Biochemist: The target is a thiamine phosphate synthase/TenI domain-containing protein from Candidatus Pelagibacterales.

Target sequence: MPKNIALIYRNYEKKPSKLLITKIRNYCKKREIKFYLANNYKMAVNLNLDGVYLPSFNKQIIFNIFSKRKNFLVLGSAHNIQEIITKQKQGCKLIFLAPIFKVNKKKHFLGINKFNQLSVNKKINFIALGGINNLNIKKINLLNCYGFAGISWIKKNGLRKLRPFLNCLNLQ

Starting nanobody, numbered sequentially: EVQLVESGGGLVQAGGSLRLFCAASGFTVSTERMAWLRQAPGKRREWVALIAPIGGTIYADSVKDRFTISRDNAKNTVSLQMNSLKPEDTAIYFCARVYWDNPDLWGQGTQVTVSS

Predicted starting complex, target first:
Amino acid sequence: MPKNIALIYRNYEKKPSKLLITKIRNYCKKREIKFYLANNYKMAVNLNLDGVYLPSFNKQIIFNIFSKRKNFLVLGSAHNIQEIITKQKQGCKLIFLAPIFKVNKKKHFLGINKFNQLSVNKKINFIALGGINNLNIKKINLLNCYGFAGISWIKKNGLRKLRPFLNCLNLQ
Amino acid sequence: EVQLVESGGGLVQAGGSLRLFCAASGFTVSTERMAWLRQAPGKRREWVALIAPIGGTIYADSVKDRFTISRDNAKNTVSLQMNSLKPEDTAIYFCARVYWDNPDLWGQGTQVTVSS
């Protein structure tokens, strides 16, 4: 199966430099990598990014989501029903639910039953994230998910120092 | 085993200040997204503040400009400075570790009571 690579810029304290985001966008366009910016709808639209990422704690509902491009995508994350409802109101079409399985030294994870309880709305693409490995990969077949994702490291030297700001996802 | 322990709660008069502390064991806070959440009686647990590994912070609108989340990497702790406290800030406050952008570990909580 072909892997889909996405980069998400997640710096929550500062508005990102327009110059920096443009450099990352151009890098991604040249390599056919999807690029999403956290929270800042205006910049994502103005710079023609692939979309925006809305973390679970972002509860702002912005009614003028403004790109007419068919490929502009609003991503989100959620961990309970109320947050999923908020993400729907915000226009999210793809929602990460995480962690799906036990992650090293973590006590709490969704598991199959809770994932399926949360992922009932067919108009949303739910993506399973976190704790997926060779021992449990077959359990993905028990999930009502559109796909699953792993986090990977940025391999290119030009972007390595941006690792604290960027997440590289392998989407299946 | 991984653990979070909150402290510093108590009774305070409206307009006062209080500082909460969260001690982490079994993992390093400097590499994690960490948060404070709170739960008032009869209400759902809500996000209060989040701090990212690189220092970015997000606050709930209701506490913006009054509360400050910070961390001390040397002590492996996260703290919440709460100023200009209001009776509606009364709640059990929980420190949380956040995987991706969802809580995956939290402590028992510490009670904050703000009297008029």

Structural biologist: Every structure and change in binding here is a computational prediction, with nothing measured at the bench.

Biochemist: The first step combines T57S, I58L and P103T. Gain, loss or no change?

Structural biologist: A large predicted loss. In the binder's CDR2, Thr57 grazes target Tyr12 and Ile58 rests against Tyr12 and Phe57, while Pro103 in CDR3 lies against target His79. The variant has no reliable docking. Altered packing or a looser CDR3 could be responsible, and the starting design remains the parent.

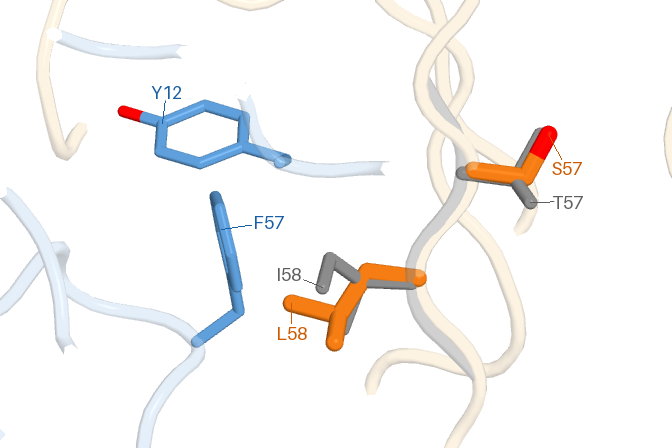
I58L and T57S overlaid on the parent's pose near target Tyr12 and Phe57, with old side chains gray, new ones orange and target residues blue. In every panel, a dashed line is a polar contact in that particular model; a bond that most other predictions lack is treated as absent in the text.

Biochemist: Is complex formation favoured or disfavoured by I58Y, W100F and N102L?

Structural biologist: Strongly disfavoured in the model, with no convincing pose. The binder's Trp100, in CDR3, nestles among target Ile8, Arg10, Leu129 and Ile151 and hydrogen-bonds to Tyr53. Phenylalanine is smaller and lacks the indole NH. Leucine cannot make binder Asn102's side-chain hydrogen bonds, and tyrosine adds bulk at 58. Any of these could matter.

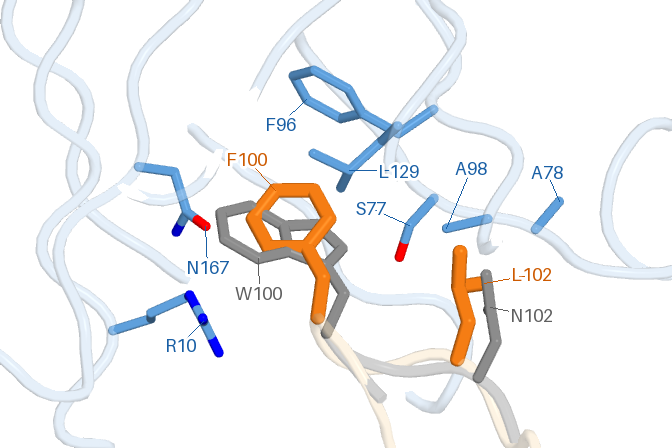
W100F and N102L among target residues including Arg10, Ala98 and Leu129.

Biochemist: Do I58M, N102S and D104Y compromise recognition of the target?

Structural biologist: No, predicted recognition improves, and this becomes the parent. Binder Met58 keeps target Tyr12 and Phe57 and also reaches Asn39 and Asn58. In CDR3, Ser102 gives up hydrogen bonds to target Ser56 and Ala78, keeps the one to Ala98's backbone and adds one to His79.

The binder's Asp104 lay against target Pro99, with a backbone hydrogen bond to His108. Tyrosine instead leans on target Val103 and Lys106 and hydrogen-bonds to Asn104. A broad ring with a polar tip plausibly suits that mixed surface, though the credit cannot be divided.

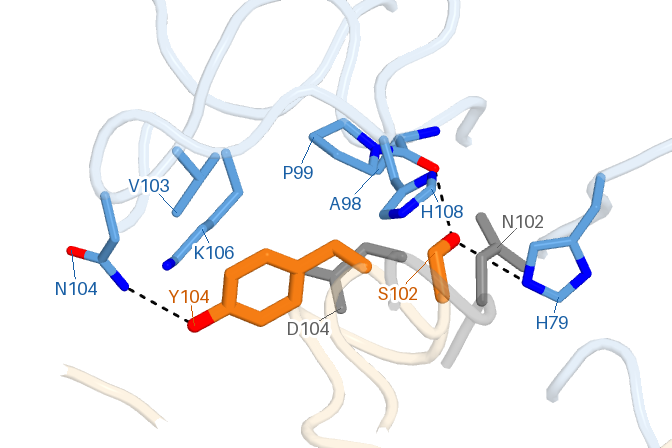
N102S and D104Y beside target His79, Ala98, Val103, Asn104 and Lys106.

Biochemist: Are D101K, P103I and Y104R an upgrade over the parent?

Structural biologist: No, they are a steep predicted downgrade, without a dependable pose. The binder's Asp101 forms a salt bridge with target Arg10 and hydrogen-bonds to Tyr12 and Tyr53. Lysine reverses that charge, and arginine at 104 puts another positive charge near target Lys106. Repulsion seems likely, although CDR3 also loses its stiffening proline.

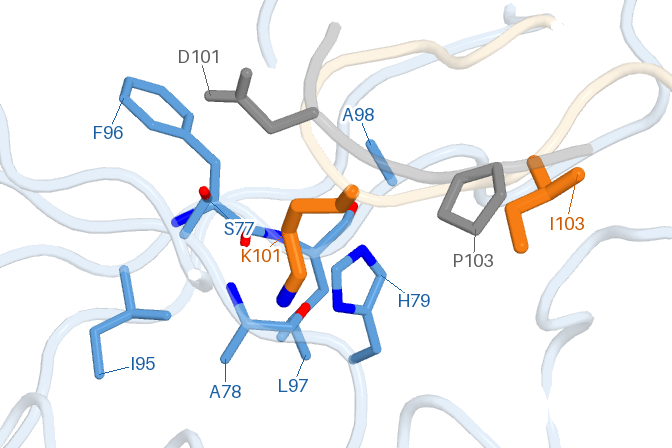
D101K and P103I overlaid on the parent's pose near target Ser77, His79 and Ala98.

Biochemist: What about R33E, I54L and R97T: gain, loss or no change?

Structural biologist: A predicted gain, and all are carried forward. In CDR1, binder Arg33 sat close to the like charge of target Arg10, whereas glutamate forms a salt bridge with it. In CDR2, Ile54 touched target Asn11, while Leu54 lies against Glu13 and makes a backbone hydrogen bond there. Binder position 97, at the base of CDR3, is peripheral with either residue, and binder Glu32 now pairs with target Lys106. Relieving repulsion is an attractive explanation, but it is not isolated.

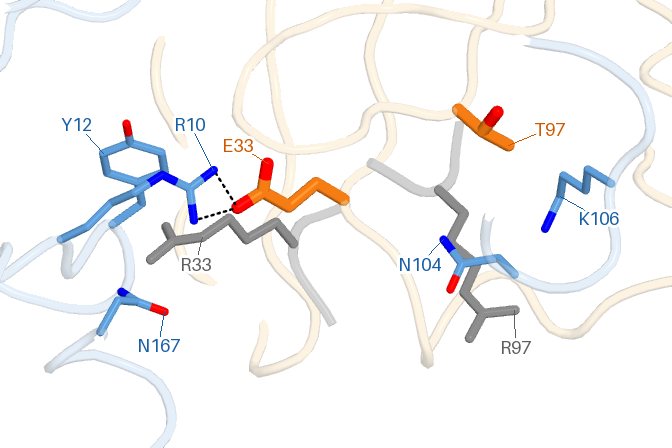
R33E and R97T with target Arg10, Asn104 and Lys106.

Biochemist: Do G56N, M58E and Y104D favour or disfavour the complex?

Structural biologist: They are predicted to disfavour it heavily, and no clear pose emerges. Binder Gly56, whose backbone hydrogen-bonds to target Glu13, acquires a side chain. Glutamate at 58 brings charge to the aromatic patch of target Tyr12 and Phe57, and position 104 loses its ring. The starting design docks with Asp104, so that mutation alone may not explain the result.

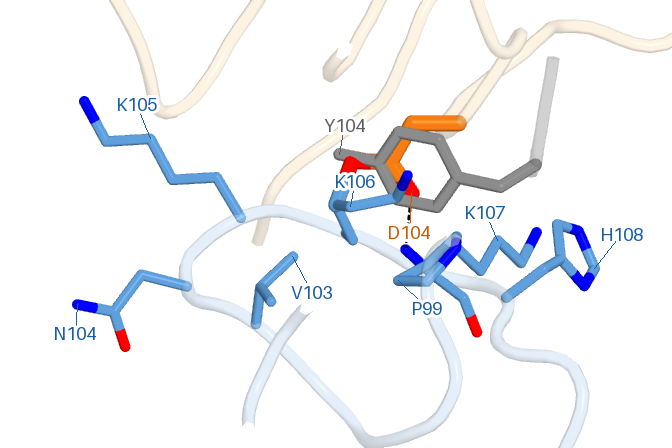
Y104D beside target Pro99, Val103, Lys106 and His108.

Biochemist: Does G56H alone compromise recognition?

Structural biologist: Yes, severely, according to the prediction. Histidine touches target Tyr12 and Glu13, but the backbone hydrogen bonds from binder positions 55 and 56 to Glu13 disappear, as does binder Tyr104's bond to target Asn104. I infer that glycine permits a close backbone approach worth more than the added packing.

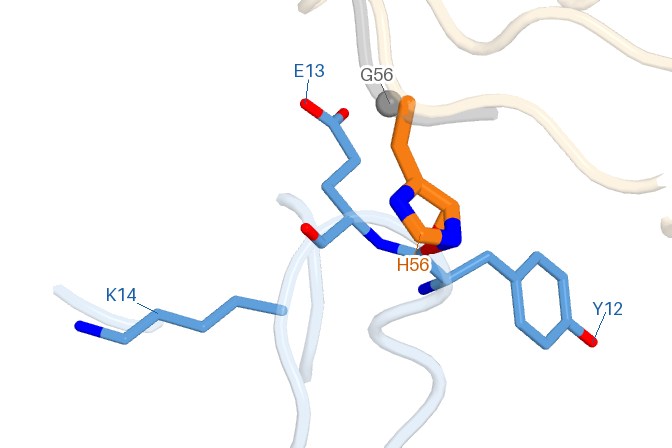
G56H next to target Tyr12, Glu13 and Lys14.

Biochemist: Do G55I, G56W and D101E make an upgrade?

Structural biologist: No, a major predicted downgrade, with no trustworthy docking. Bulky residues replace the CDR2 glycines that hold target Glu13 through their backbones, probably distorting the turn. Glutamate at binder position 101 preserves the charge facing target Arg10 but is longer, and may contribute too.

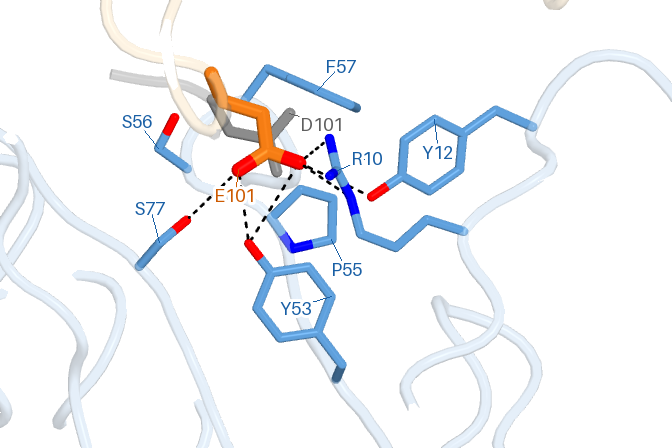
D101E with target Arg10, Tyr12, Tyr53 and Ser56.

Biochemist: Gain, loss or no change from G55S, T97N and D101E?

Structural biologist: A large computed loss. Binder Glu101 keeps the bonds to target Arg10, Tyr12 and Tyr53 and adds one to Ser77, while binder Asn97 hydrogen-bonds to target Lys106. However, the binder's Ser55 lets go of target Glu13, its Glu32 loses the salt bridge to Lys106, and its framework Trp47 loses a hydrogen bond to Glu83. The new bonds apparently fail to make up for disruption elsewhere.

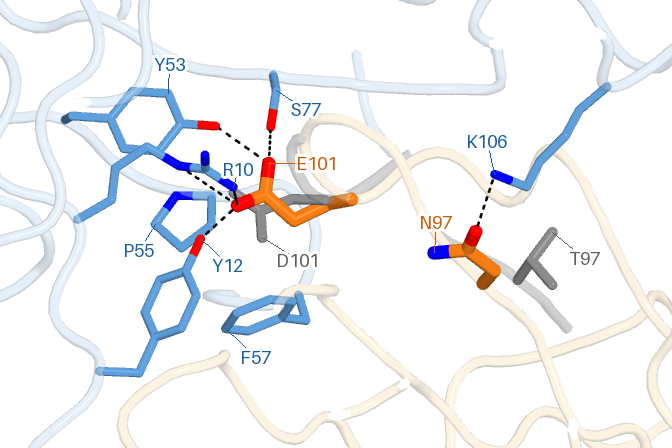
D101E and T97N with target Arg10, Tyr53, Ser77 and Lys106.

Biochemist: Is complex formation favoured by Y99G?

Structural biologist: It is strongly disfavoured in the prediction. The binder's Tyr99, in CDR3, covers target Ala98, Pro99, Val103 and Gly130. Glycine removes that cover and probably loosens the loop, leaving no credible pose.

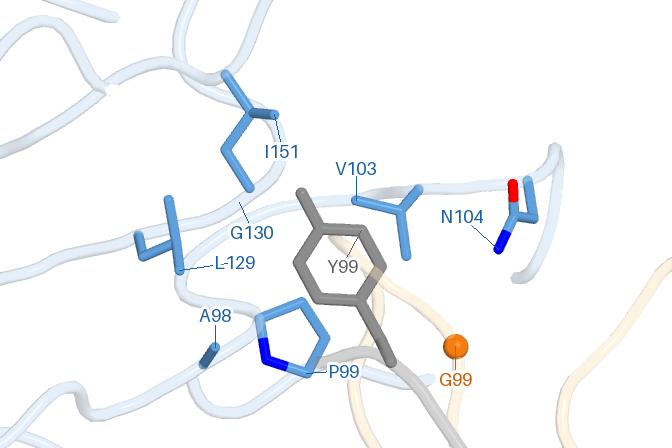
Y99G overlaid on the parent's pose beside target Ala98, Pro99, Val103 and Gly130.

Biochemist: Does Y99L compromise recognition?

Structural biologist: Yes, predicted recognition falls sharply, and docking is again uncertain. Leucine offers a hydrophobic side chain to the same patch, so hydrophobicity alone seems insufficient. Together with the glycine result, this suggests the site needs tyrosine's reach or flat ring.

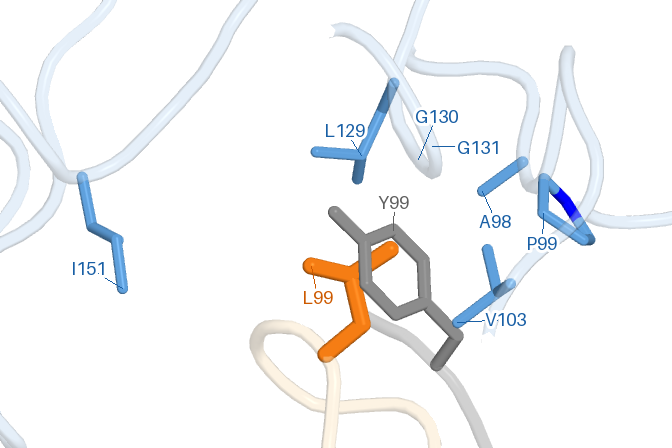
Y99L among target Ala98, Pro99, Val103 and Gly130.

Biochemist: Is M58I an upgrade over the parent?

Structural biologist: Yes, it is a predicted upgrade and becomes the parent, restoring the original residue. Both side chains contact target Tyr12 and Phe57, so those contacts do not explain the difference. Nearby, binder Trp47 gains packing against target His79, and binder Ala52 against Tyr12. The stiffer isoleucine may seat this face better. Methionine may therefore have been a passenger in the earlier gain.

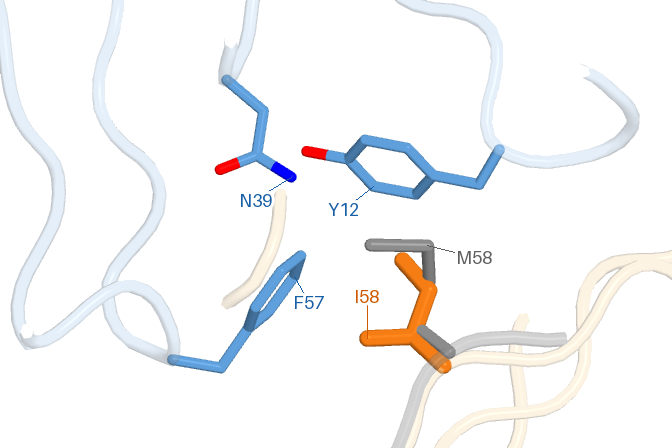
M58I with target Tyr12, Asn39 and Phe57.

Biochemist: Gain, loss or no change from P53D, G56V and D101A?

Structural biologist: A heavy predicted loss, with no settled pose. Alanine at binder position 101 removes the carboxylate linking target Arg10, Tyr12 and Tyr53. In CDR2, aspartate replaces a proline that skims target Glu13, risking repulsion, and valine may crowd the glycine turn. Their effects cannot be separated.

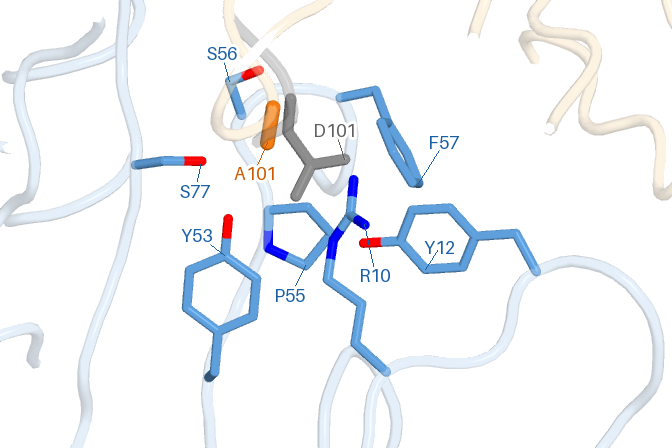
D101A overlaid on the parent's pose near target Arg10, Tyr12 and Tyr53.

Biochemist: Do E32Y, D101Y and S102L favour or disfavour the complex?

Structural biologist: The model strongly disfavours it and finds no convincing arrangement. The tyrosines remove the binder acids paired with target Lys106 and Arg10, while leucine adds bulk where binder Ser102 fits against target Ala98. Lost charge pairing and crowding are both plausible causes.

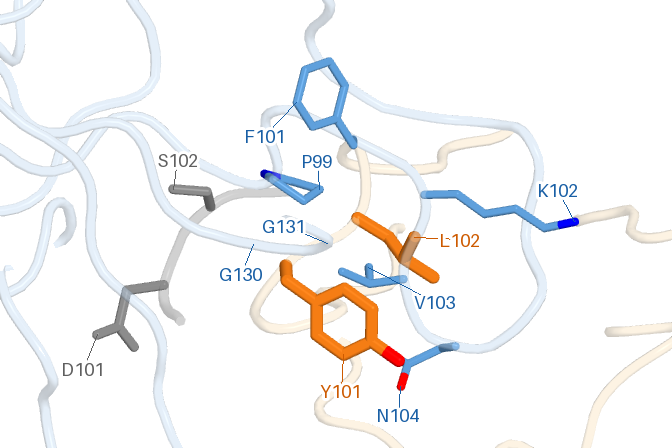
D101Y and S102L overlaid on the parent's pose near target Pro99, Val103 and Gly130.

Biochemist: Does L54V compromise recognition?

Structural biologist: Yes, predicted recognition is badly compromised. Binder Val54 leaves target Glu13 for Asn11, Pro164 and Phe165, the neighbours of the original Ile54. Binder Gly55 also loses its bond to Glu13. Valine and isoleucine both branch next to the backbone, which may steer CDR2 away from the placement leucine allows.

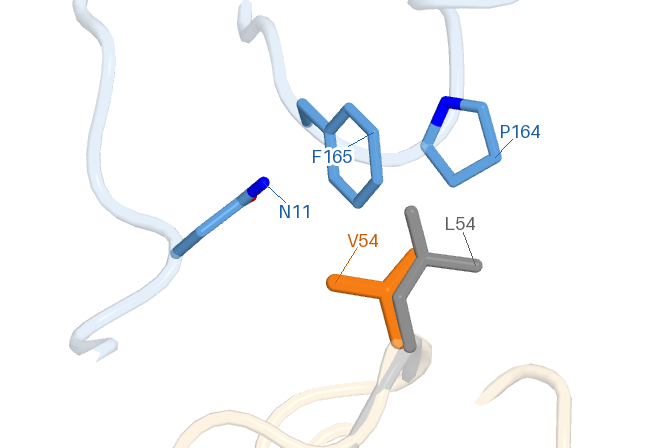
L54V near target Asn11, Pro164 and Phe165, with the parent overlaid on the variant's pose.

Biochemist: Is A52S an upgrade?

Structural biologist: No, it is a large predicted downgrade. In CDR2, binder Ala52 sits against target Tyr12, whereas serine loses that contact and only brushes target Trp153. The binder's framework slips too, with Trp47 losing target Ser56 and His79, and Arg44 losing Gln82. A hydroxyl may be poorly accommodated in this snug spot.

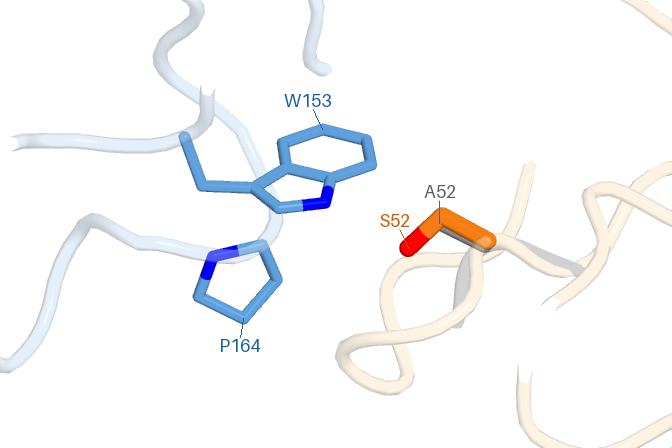
A52S near target Trp153 and Pro164, with the parent overlaid on the variant's pose.

Biochemist: Which design comes out best overall?

Structural biologist: The one carrying R33E, I54L, R97T, N102S and D104Y, with isoleucine back at 58. Its interface is confidently modelled, and its predicted binding is far better than at the start.

Final sequence: EVQLVESGGGLVQAGGSLRLFCAASGFTVSTEEMAWLRQAPGKRREWVALIAPLGGTIYADSVKDRFTISRDNAKNTVSLQMNSLKPEDTAIYFCATVYWDSPYLWGQGTQVTVSS

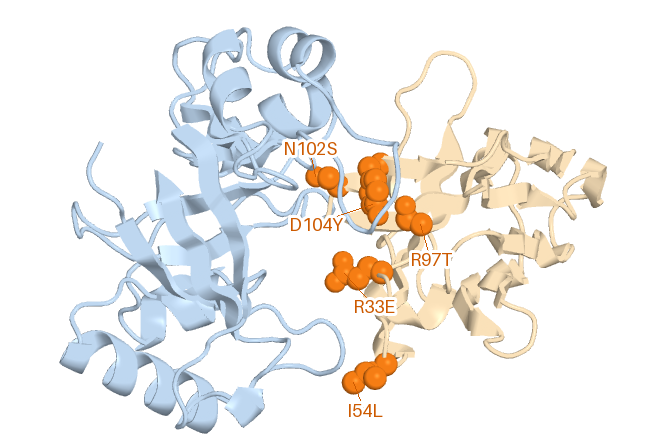
The final complex, with the target pale blue, the binder pale orange and side chains that differ from the start as orange spheres.

Biochemist: So what does this target want from a binder?

Structural biologist: The predictions favour an aromatic CDR3, with Tyr99 over target Pro99 and Val103, Trp100 against Ile8, Leu129 and Ile151, and Tyr104 along the Val103 to His108 stretch. They favour binder acids facing target bases: Glu33 and Asp101 at Arg10, and Glu32 at Lys106. In CDR2, they prefer Ala52 and Ile58 against target Tyr12, with Leu54, Gly55 and Gly56 presenting their backbones to Glu13. Framework Trp47 supports this face at target Phe57 and His79.

Single mutations give the firmest evidence, at binder positions 52, 54, 56, 58 and 99. The other preferences rest on contacts and combined changes. The predictions argue against positive charge facing target Arg10, bulk on the CDR2 glycines and shrinking binder Tyr99, and even the conservative swaps A52S and L54V are expected to be costly.